Designing a minibinder against anti-sigma F factor

The target is anti-sigma F factor from Geobacillus stearothermophilus: MRNEMHLQFSARSENESFARVTVAAFVAQLDPTTDELTEIKTVVSEAVTNAIIHGYNNDPNGIVSISVIIEDGVVHLTVRDEGVGIPDIEEARQPLFTTKPELERSGMGFTIMENFMDEVIVESEVNKGTTVYLKKAYCEKQTLCN

The starting design is an 81-residue minibinder: MEEEVYEFESIEELREFLREFYKEMLKPLRVRMKKIRGEDGTIKYYIKEIYEDGDRLVYLSVKIIFDEKTGELDIKLRIRR

This is the structural model for those sequences.
Amino acid sequence: MRNEMHLQFSARSENESFARVTVAAFVAQLDPTTDELTEIKTVVSEAVTNAIIHGYNNDPNGIVSISVIIEDGVVHLTVRDEGVGIPDIEEARQPLFTTKPELERSGMGFTIMENFMDEVIVESEVNKGTTVYLKKAYCEKQTLCN
Amino acid sequence: MEEEVYEFESIEELREFLREFYKEMLKPLRVRMKKIRGEDGTIKYYIKEIYEDGDRLVYLSVKIIFDEKTGELDIKLRIRR
């Protein structure tokens, strides 16, 4: 069973809460726990904030695109900007990344995404923007997840 | 095209090596980073970067596999010039 939703909005800080709530409402169809819903809200917030602040530098002419696909209890979330790309990500990747919390990357919230999601992919190209892909499997039956 | 392969025993060694690599001031063109949390308790990181060095491209690839349960760590770096 596959369902999907697509959003686009201008790179204004007030639109972050709209995006977070809308994605959470869509994912709620999977009957996630309260903690799981909080996690996806946090991840959307970080990814959209990265696009608005780091990708577009709050230029309201920038457009943030979100895609959410639910298939077989798995959420596939994509957040895309067409902003500056690599200059933002270059700062975030130093110091180099690790599985240990004390070696956390600066400022862009990738550690939070990595902690909450099963898969995180970031692709970026100079002056063409950044795409963040996030995947999380949710359980459809409570007894199997417990 | 020349390829160099390095293996490291710790993240600290990898970071030190990359700090020296980044001093070359190469112009970054493309970055792809991927983290997968496996059901077997492993965490896998893949980083692929493309840099411009004059009229040539430099490819950097990092693969890190960490077993959260045992603490085992496998780190491989490839640089292709």
């Amino acid at each position: 069973m596959r369902n999907e939703m697509h959003l686009q909005f201008s790179a204004r800080s007030e639109n972050e809460s709209f995006a977070r709530v809308t994605v959470a409402a869509f994912v709620a169809q999977l009957d996630p726990t309260t903690d799981e819903l909080t996690e996806i809200k946090t991840v959307v917030s970080e990814a959209v904030t990265n696009a608005i602040i780091h990708g577009y530098n709050n230029d309201p002419n920038g457009i943030v695109s979100i895609s959410v696909i639910i298939e077989d209890g798995v959420v596939h979330l994509t957040v895309r900007d067409e902003g500056v790309g690599i200059p933002d990500i270059e700062e975030a990747r130093q110091p180099l990344f690790t599985t240990k919390p004390e070696l956390e990357r600066s400022g862009m919230g990738f550690t939070i995404m990595e902690n909450f999601m099963d898969e995180v992919i970031v692709e970026s190209e100079v002056n063409k923007g950044t795409t963040v892909y996030l995947k999380k499997a949710y359980c459809e039956k409570q007894t199997l997840c417990n | 095209m020349e390829e160099e392969v390095y293996e490291f025993e710790s993240i600290e060694e990898l970071r030190e090596f990359l700090r020296e690599f980044y001093k070359e001031m190469l112009k970054p063109l493309r970055v792809r980073m991927k983290k997968i949390r496996g059901e077997d308790g492993t965490i896998k990181y893949y980083i692929k970067e493309i840099y411009e060095d004059g009229d040539r491209l430099v490819y950097l690839s990092v693969k890190i596999i960490f077993d959260e349960k045992t603490g085992e760590l496998d780190i491989k770096l490839r640089i292709r010039r």

All structures and changes in binding described here are computed, not measured.

The first step pairs K34E with I47L. What these swaps do, basically, is boost predicted binding slightly, and both are kept. Binder Glu34 rests against target Ile121, as the lysine did. Binder Leu47 gives up the isoleucine's packing against target Leu96 and Phe97 and only grazes Arg93. A new salt bridge from binder Arg30 to target Glu123 may help, but neither swap can be credited alone.

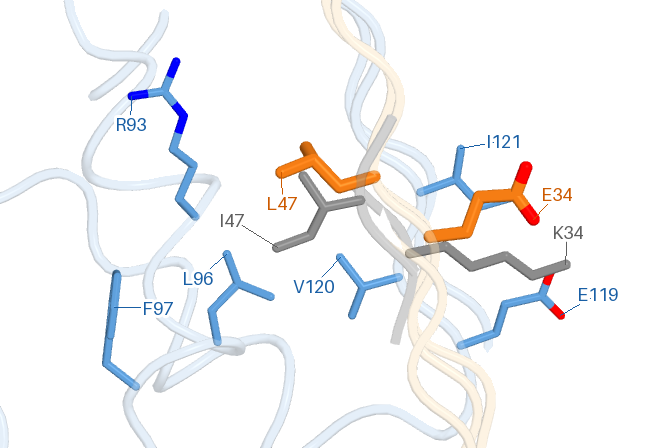
K34E and I47L, with old side chains gray, new ones orange, and target residues, including Arg93, Leu96, Phe97 and Ile121, blue. Only one of the repeated predictions is pictured each time, with dashes for its possible hydrogen bonds; some don't hold up in repeat predictions, and the text doesn't count them.

Predicted binding after M33K and E49D: greatly reduced, so both are dropped. Beforehand, binder Met33 lies against target Val122 and shares a backbone hydrogen bond with it, while binder Glu49 forms a salt bridge with target Arg93. The variant cannot be placed reliably, leaving its contacts unknown. A charge in a nonpolar spot, an acid too short for its partner, or both could be responsible.

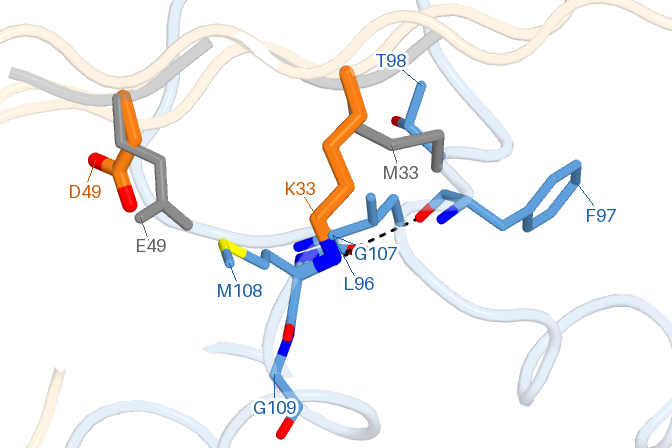
M33K and E49D, with the old binder laid onto the new pose, near target Leu96, Phe97 and Met108.

If R30K and K35F are introduced, the predicted verdict is improvement, and both carry forward. Binder Lys30 keeps the salt bridge to target Glu123 and adds packing against Glu123 and Glu125. Binder Phe35 loses the lysine's salt bridge to target Glu114 but still touches that residue, and now leans on Val120 too. The added nonpolar contact plausibly helps, though the two swaps are not separated.

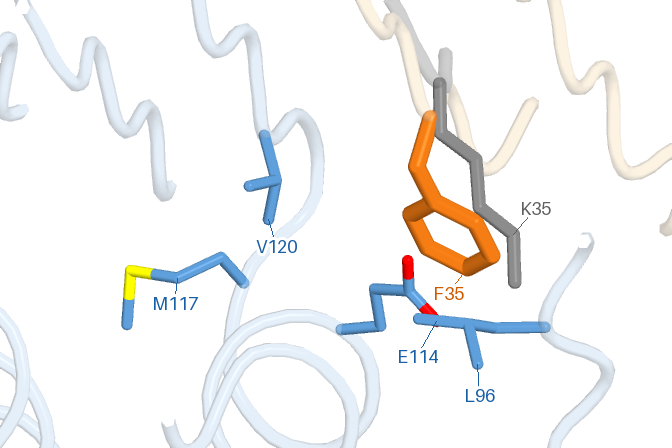
K35F beside target Leu96, Glu114, Met117 and Val120.

The E34W variant's predicted affinity is about level with the best design so far, so Glu34 stays. The tryptophan still touches target Ile121 and adds packing and a hydrogen bond with Glu119. However, the binder shifts, and its Lys30 loses the salt bridge to target Glu123, so gains and losses may cancel.

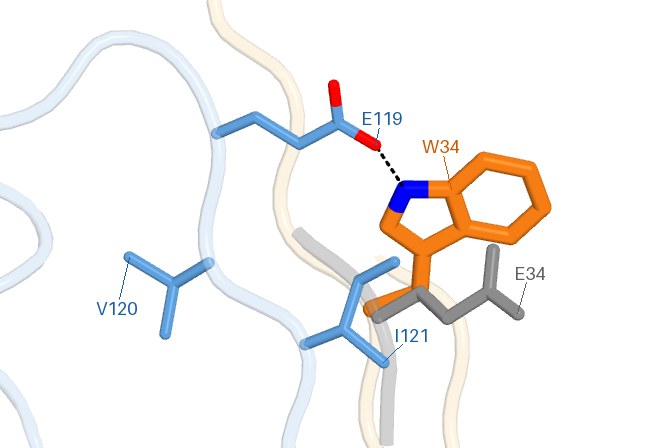
E34W beside target Glu119, Val120 and Ile121.

What M33V and F66N do together is leave predicted binding much as it was, and neither is kept. Binder Val33 holds the backbone hydrogen bond to target Val122 without the methionine's packing. Binder Asn66 has no lasting contact, whereas the phenylalanine met target Phe97. New contacts from binder Arg15 and Tyr22 to target Leu96 and Phe97, respectively, may compensate.

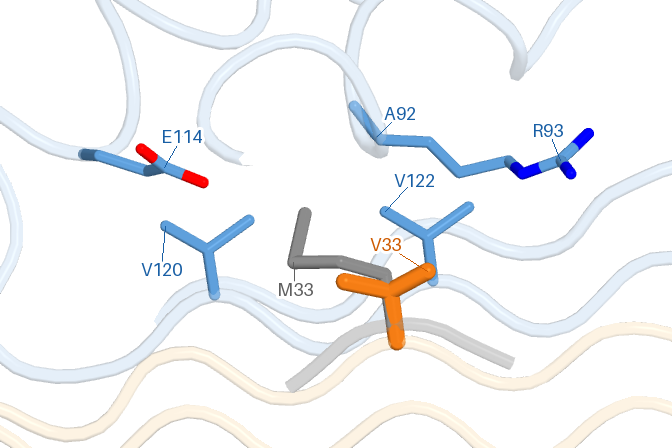
M33V near target Arg93, Val120 and Val122.

Modelled binding after Y22E and F35H: slightly reduced, so the pair is set aside. Binder Tyr22 lay against target Arg93 and hydrogen-bonded to its backbone. Glu22 forms a salt bridge with it instead, but sits near the like charge of target Glu90. Binder His35 keeps its backbone bond while trading packing against target Val120 for Leu96. Either charge repulsion or the more polar ring could account for the dip.

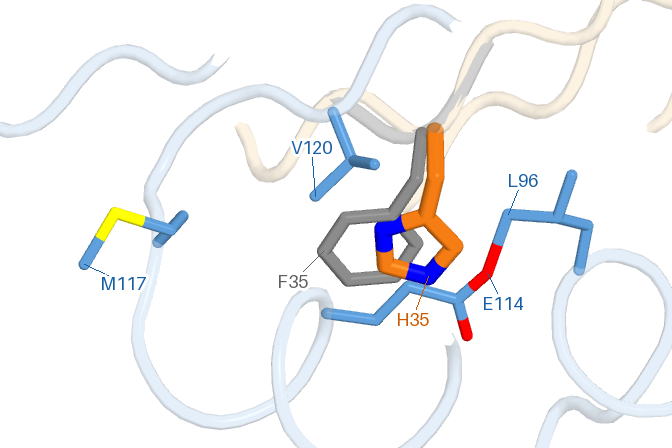
F35H beside target Leu96, Glu114, Met117 and Val120.

If Y22R is introduced alone, the computed verdict is a slight improvement, making this the best design so far. Binder Arg22 preserves the tyrosine's packing and hydrogen bond with target Arg93 and also reaches Glu90. A positive side chain near that acid may be worth a little more than the cost of approaching the positive Arg93.

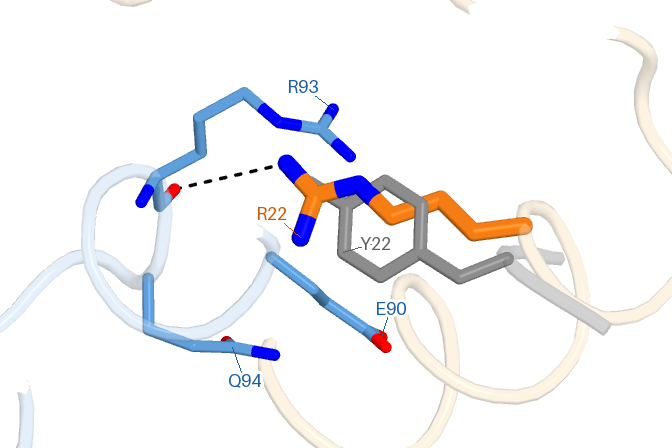
Y22R beside target Glu90, Arg93 and Gln94.

With E39P and Y45N, expected affinity is roughly maintained, and neither swap is adopted. Binder position 39, in a loop, makes no consistent target contact as either residue. Binder Tyr45 rested on target Pro95, whereas Asn45 meets Leu96 and Phe97 and hydrogen-bonds to the Phe97 backbone. This looks like an even exchange of holds on one target loop.

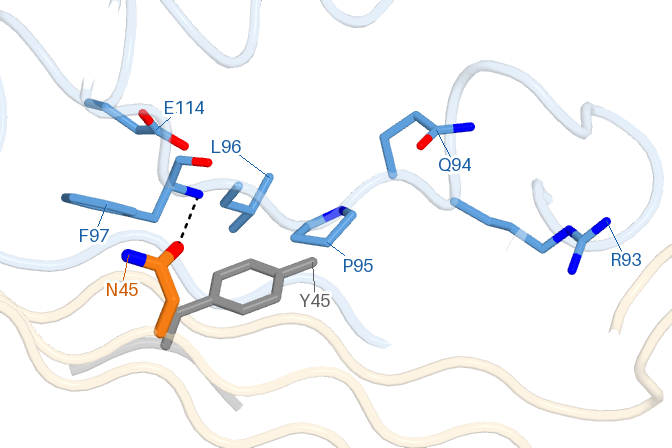
Y45N near target Pro95, Leu96 and Phe97.

What E9K and S61E do, basically, is leave modelled binding where it was, so both are passed over. Neither binder position engages the target steadily, before or after, which probably explains why the altered charges matter little. Contacts rearrange elsewhere without an evident net effect.

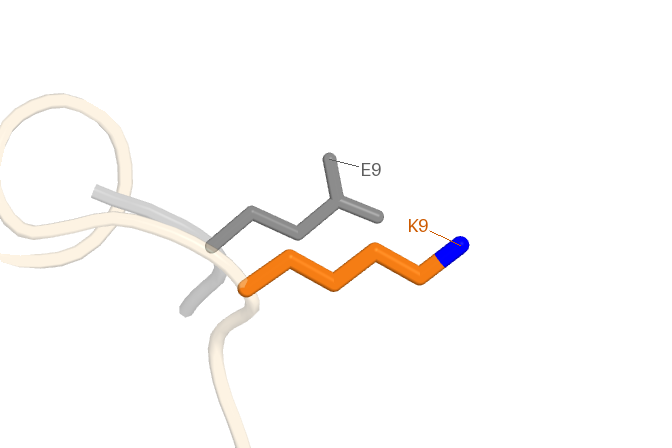
E9K, with no target residue close enough to be drawn.

Predicted binding after L18N and V31Y: about unchanged, and the best design so far stands. Binder residue 18 moves from target Pro95 to Arg93. Binder Tyr31 retains the valine's backbone pairing with target Ser124, leaves Arg93, reaches Ile89 and Val122, and hydrogen-bonds to the Ile86 backbone. There seems to be room for a ring, but the binder's first helix loses contacts with target Pro95, perhaps offsetting any gain.

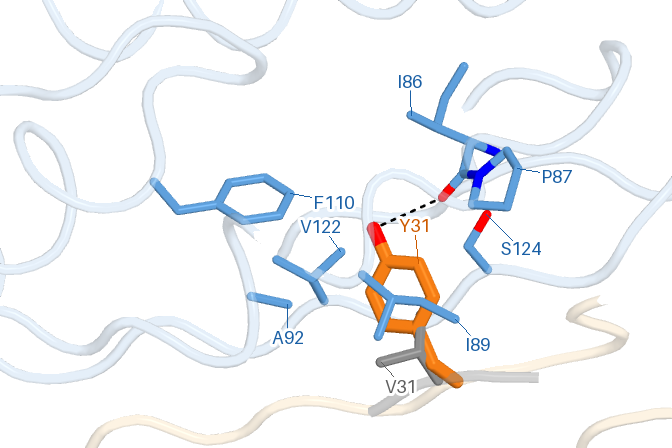
V31Y among target Ile86, Pro87, Ile89, Val122 and Ser124.

If P28L and R32Y are introduced, the prediction is no real change, and this step is not kept. Binder residue 28 switches from target Pro87 to Arg93. Binder Tyr32 replaces the arginine's salt bridge to target Glu123 with packing across Ile121 and Glu123, suggesting that a ring can stand in for this charge pair.

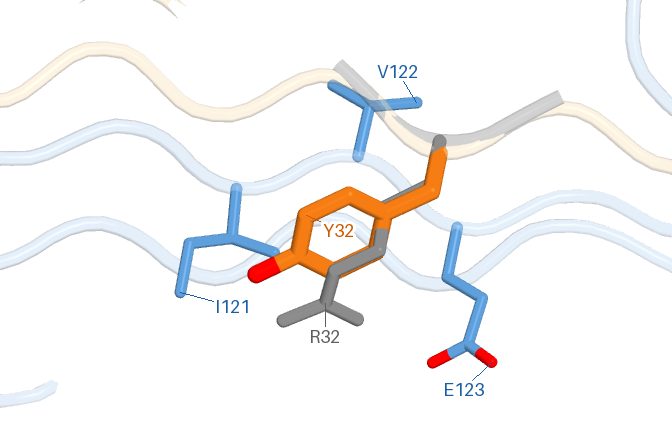
R32Y beside target Ile121, Val122 and Glu123.

The F35Y variant's predicted affinity decreases, so Phe35 remains. Both binder residues touch target Glu114 and pair with the Val120 backbone, so the local contacts do not explain the drop. The added hydroxyl may be poorly accommodated, and binder Leu14, Arg15 and Leu18 also lose contacts with target Pro95.

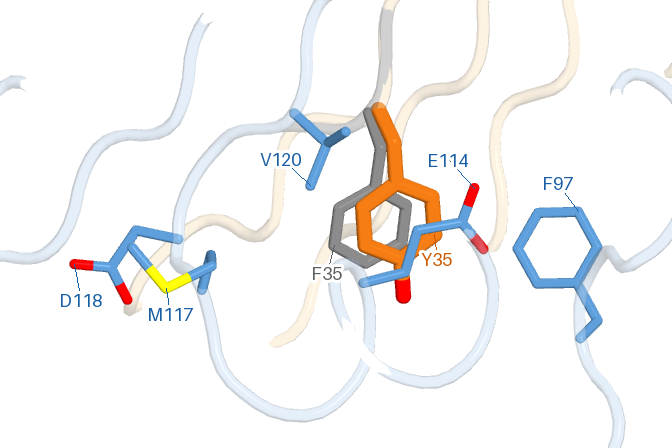
F35Y near target Phe97, Glu114, Met117 and Val120.

What F35L does is leave computed binding essentially as it was, and Phe35 is again retained. Binder Leu35 makes the same contacts with target Glu114 and Val120, although the pose shifts and the binder's first helix finds new partners in target Pro101 and Glu102. Together with the earlier swaps here, this suggests that nonpolar character matters more than an aromatic ring.

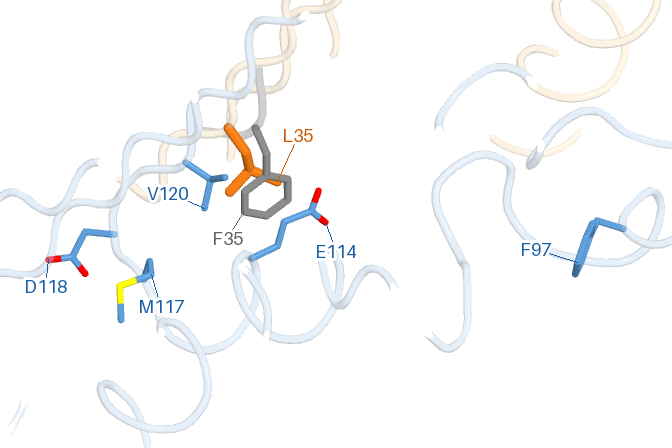
F35L near target Phe97, Glu114, Met117 and Val120.

Predicted binding after F66Y: reduced, so Phe66 stays. Binder Tyr66 still meets target Phe97 and adds Thr99, while binder Val31 loses its packing against target Ser124. These contacts offer no clear cause. Since the smaller, polar asparagine was tolerated alongside M33V, the hydroxyl's bulk or placement is a likelier problem than polarity alone.

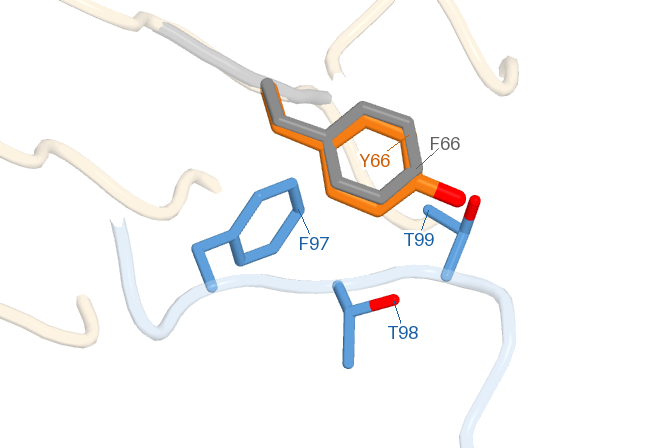
F66Y beside target Phe97, Thr98 and Thr99.

The best design overall comes from the seventh step, carries Y22R, R30K, K34E, K35F and I47L, and is predicted to bind far better than the start: MEEEVYEFESIEELREFLREFRKEMLKPLKVRMEFIRGEDGTIKYYLKEIYEDGDRLVYLSVKIIFDEKTGELDIKLRIRR

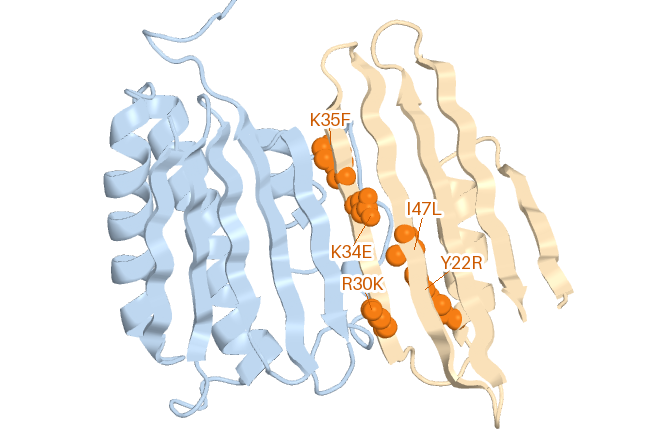
The final complex, with the target pale blue, the binder pale orange, and side chains that differ from the start as orange spheres.

The predictions favor a binder that lays a strand along the target's own, with binder residues 29, 31, 33, 35 and 37 making backbone hydrogen bonds to target Val126, Ser124, Val122, Val120 and Asp118, respectively. On this strand they favor a nonpolar side chain at 35, phenylalanine or leucine. The best design also has nonpolar Val31 and Met33, and positive Lys30 and Arg32 facing target Glu123, though positions 31 to 34 tolerate some alternatives.

Beside the strand, the favored arrangement puts binder Arg22 against target Glu90 and Arg93, with binder Glu49 and Tyr51 also holding Arg93. Hydrophobic binder residues cover the adjoining target loop: Leu14 and Leu18 on Pro95, and Ile11, Ile43, Ile64, Phe66 and Leu73 on Phe97.

The predictions argue against tyrosine at binder position 35 or 66, mildly against Y22E with F35H, and strongly against M33K with E49D. An added local contact often brings no predicted gain when others are lost elsewhere, so each swap is best judged across the whole interface.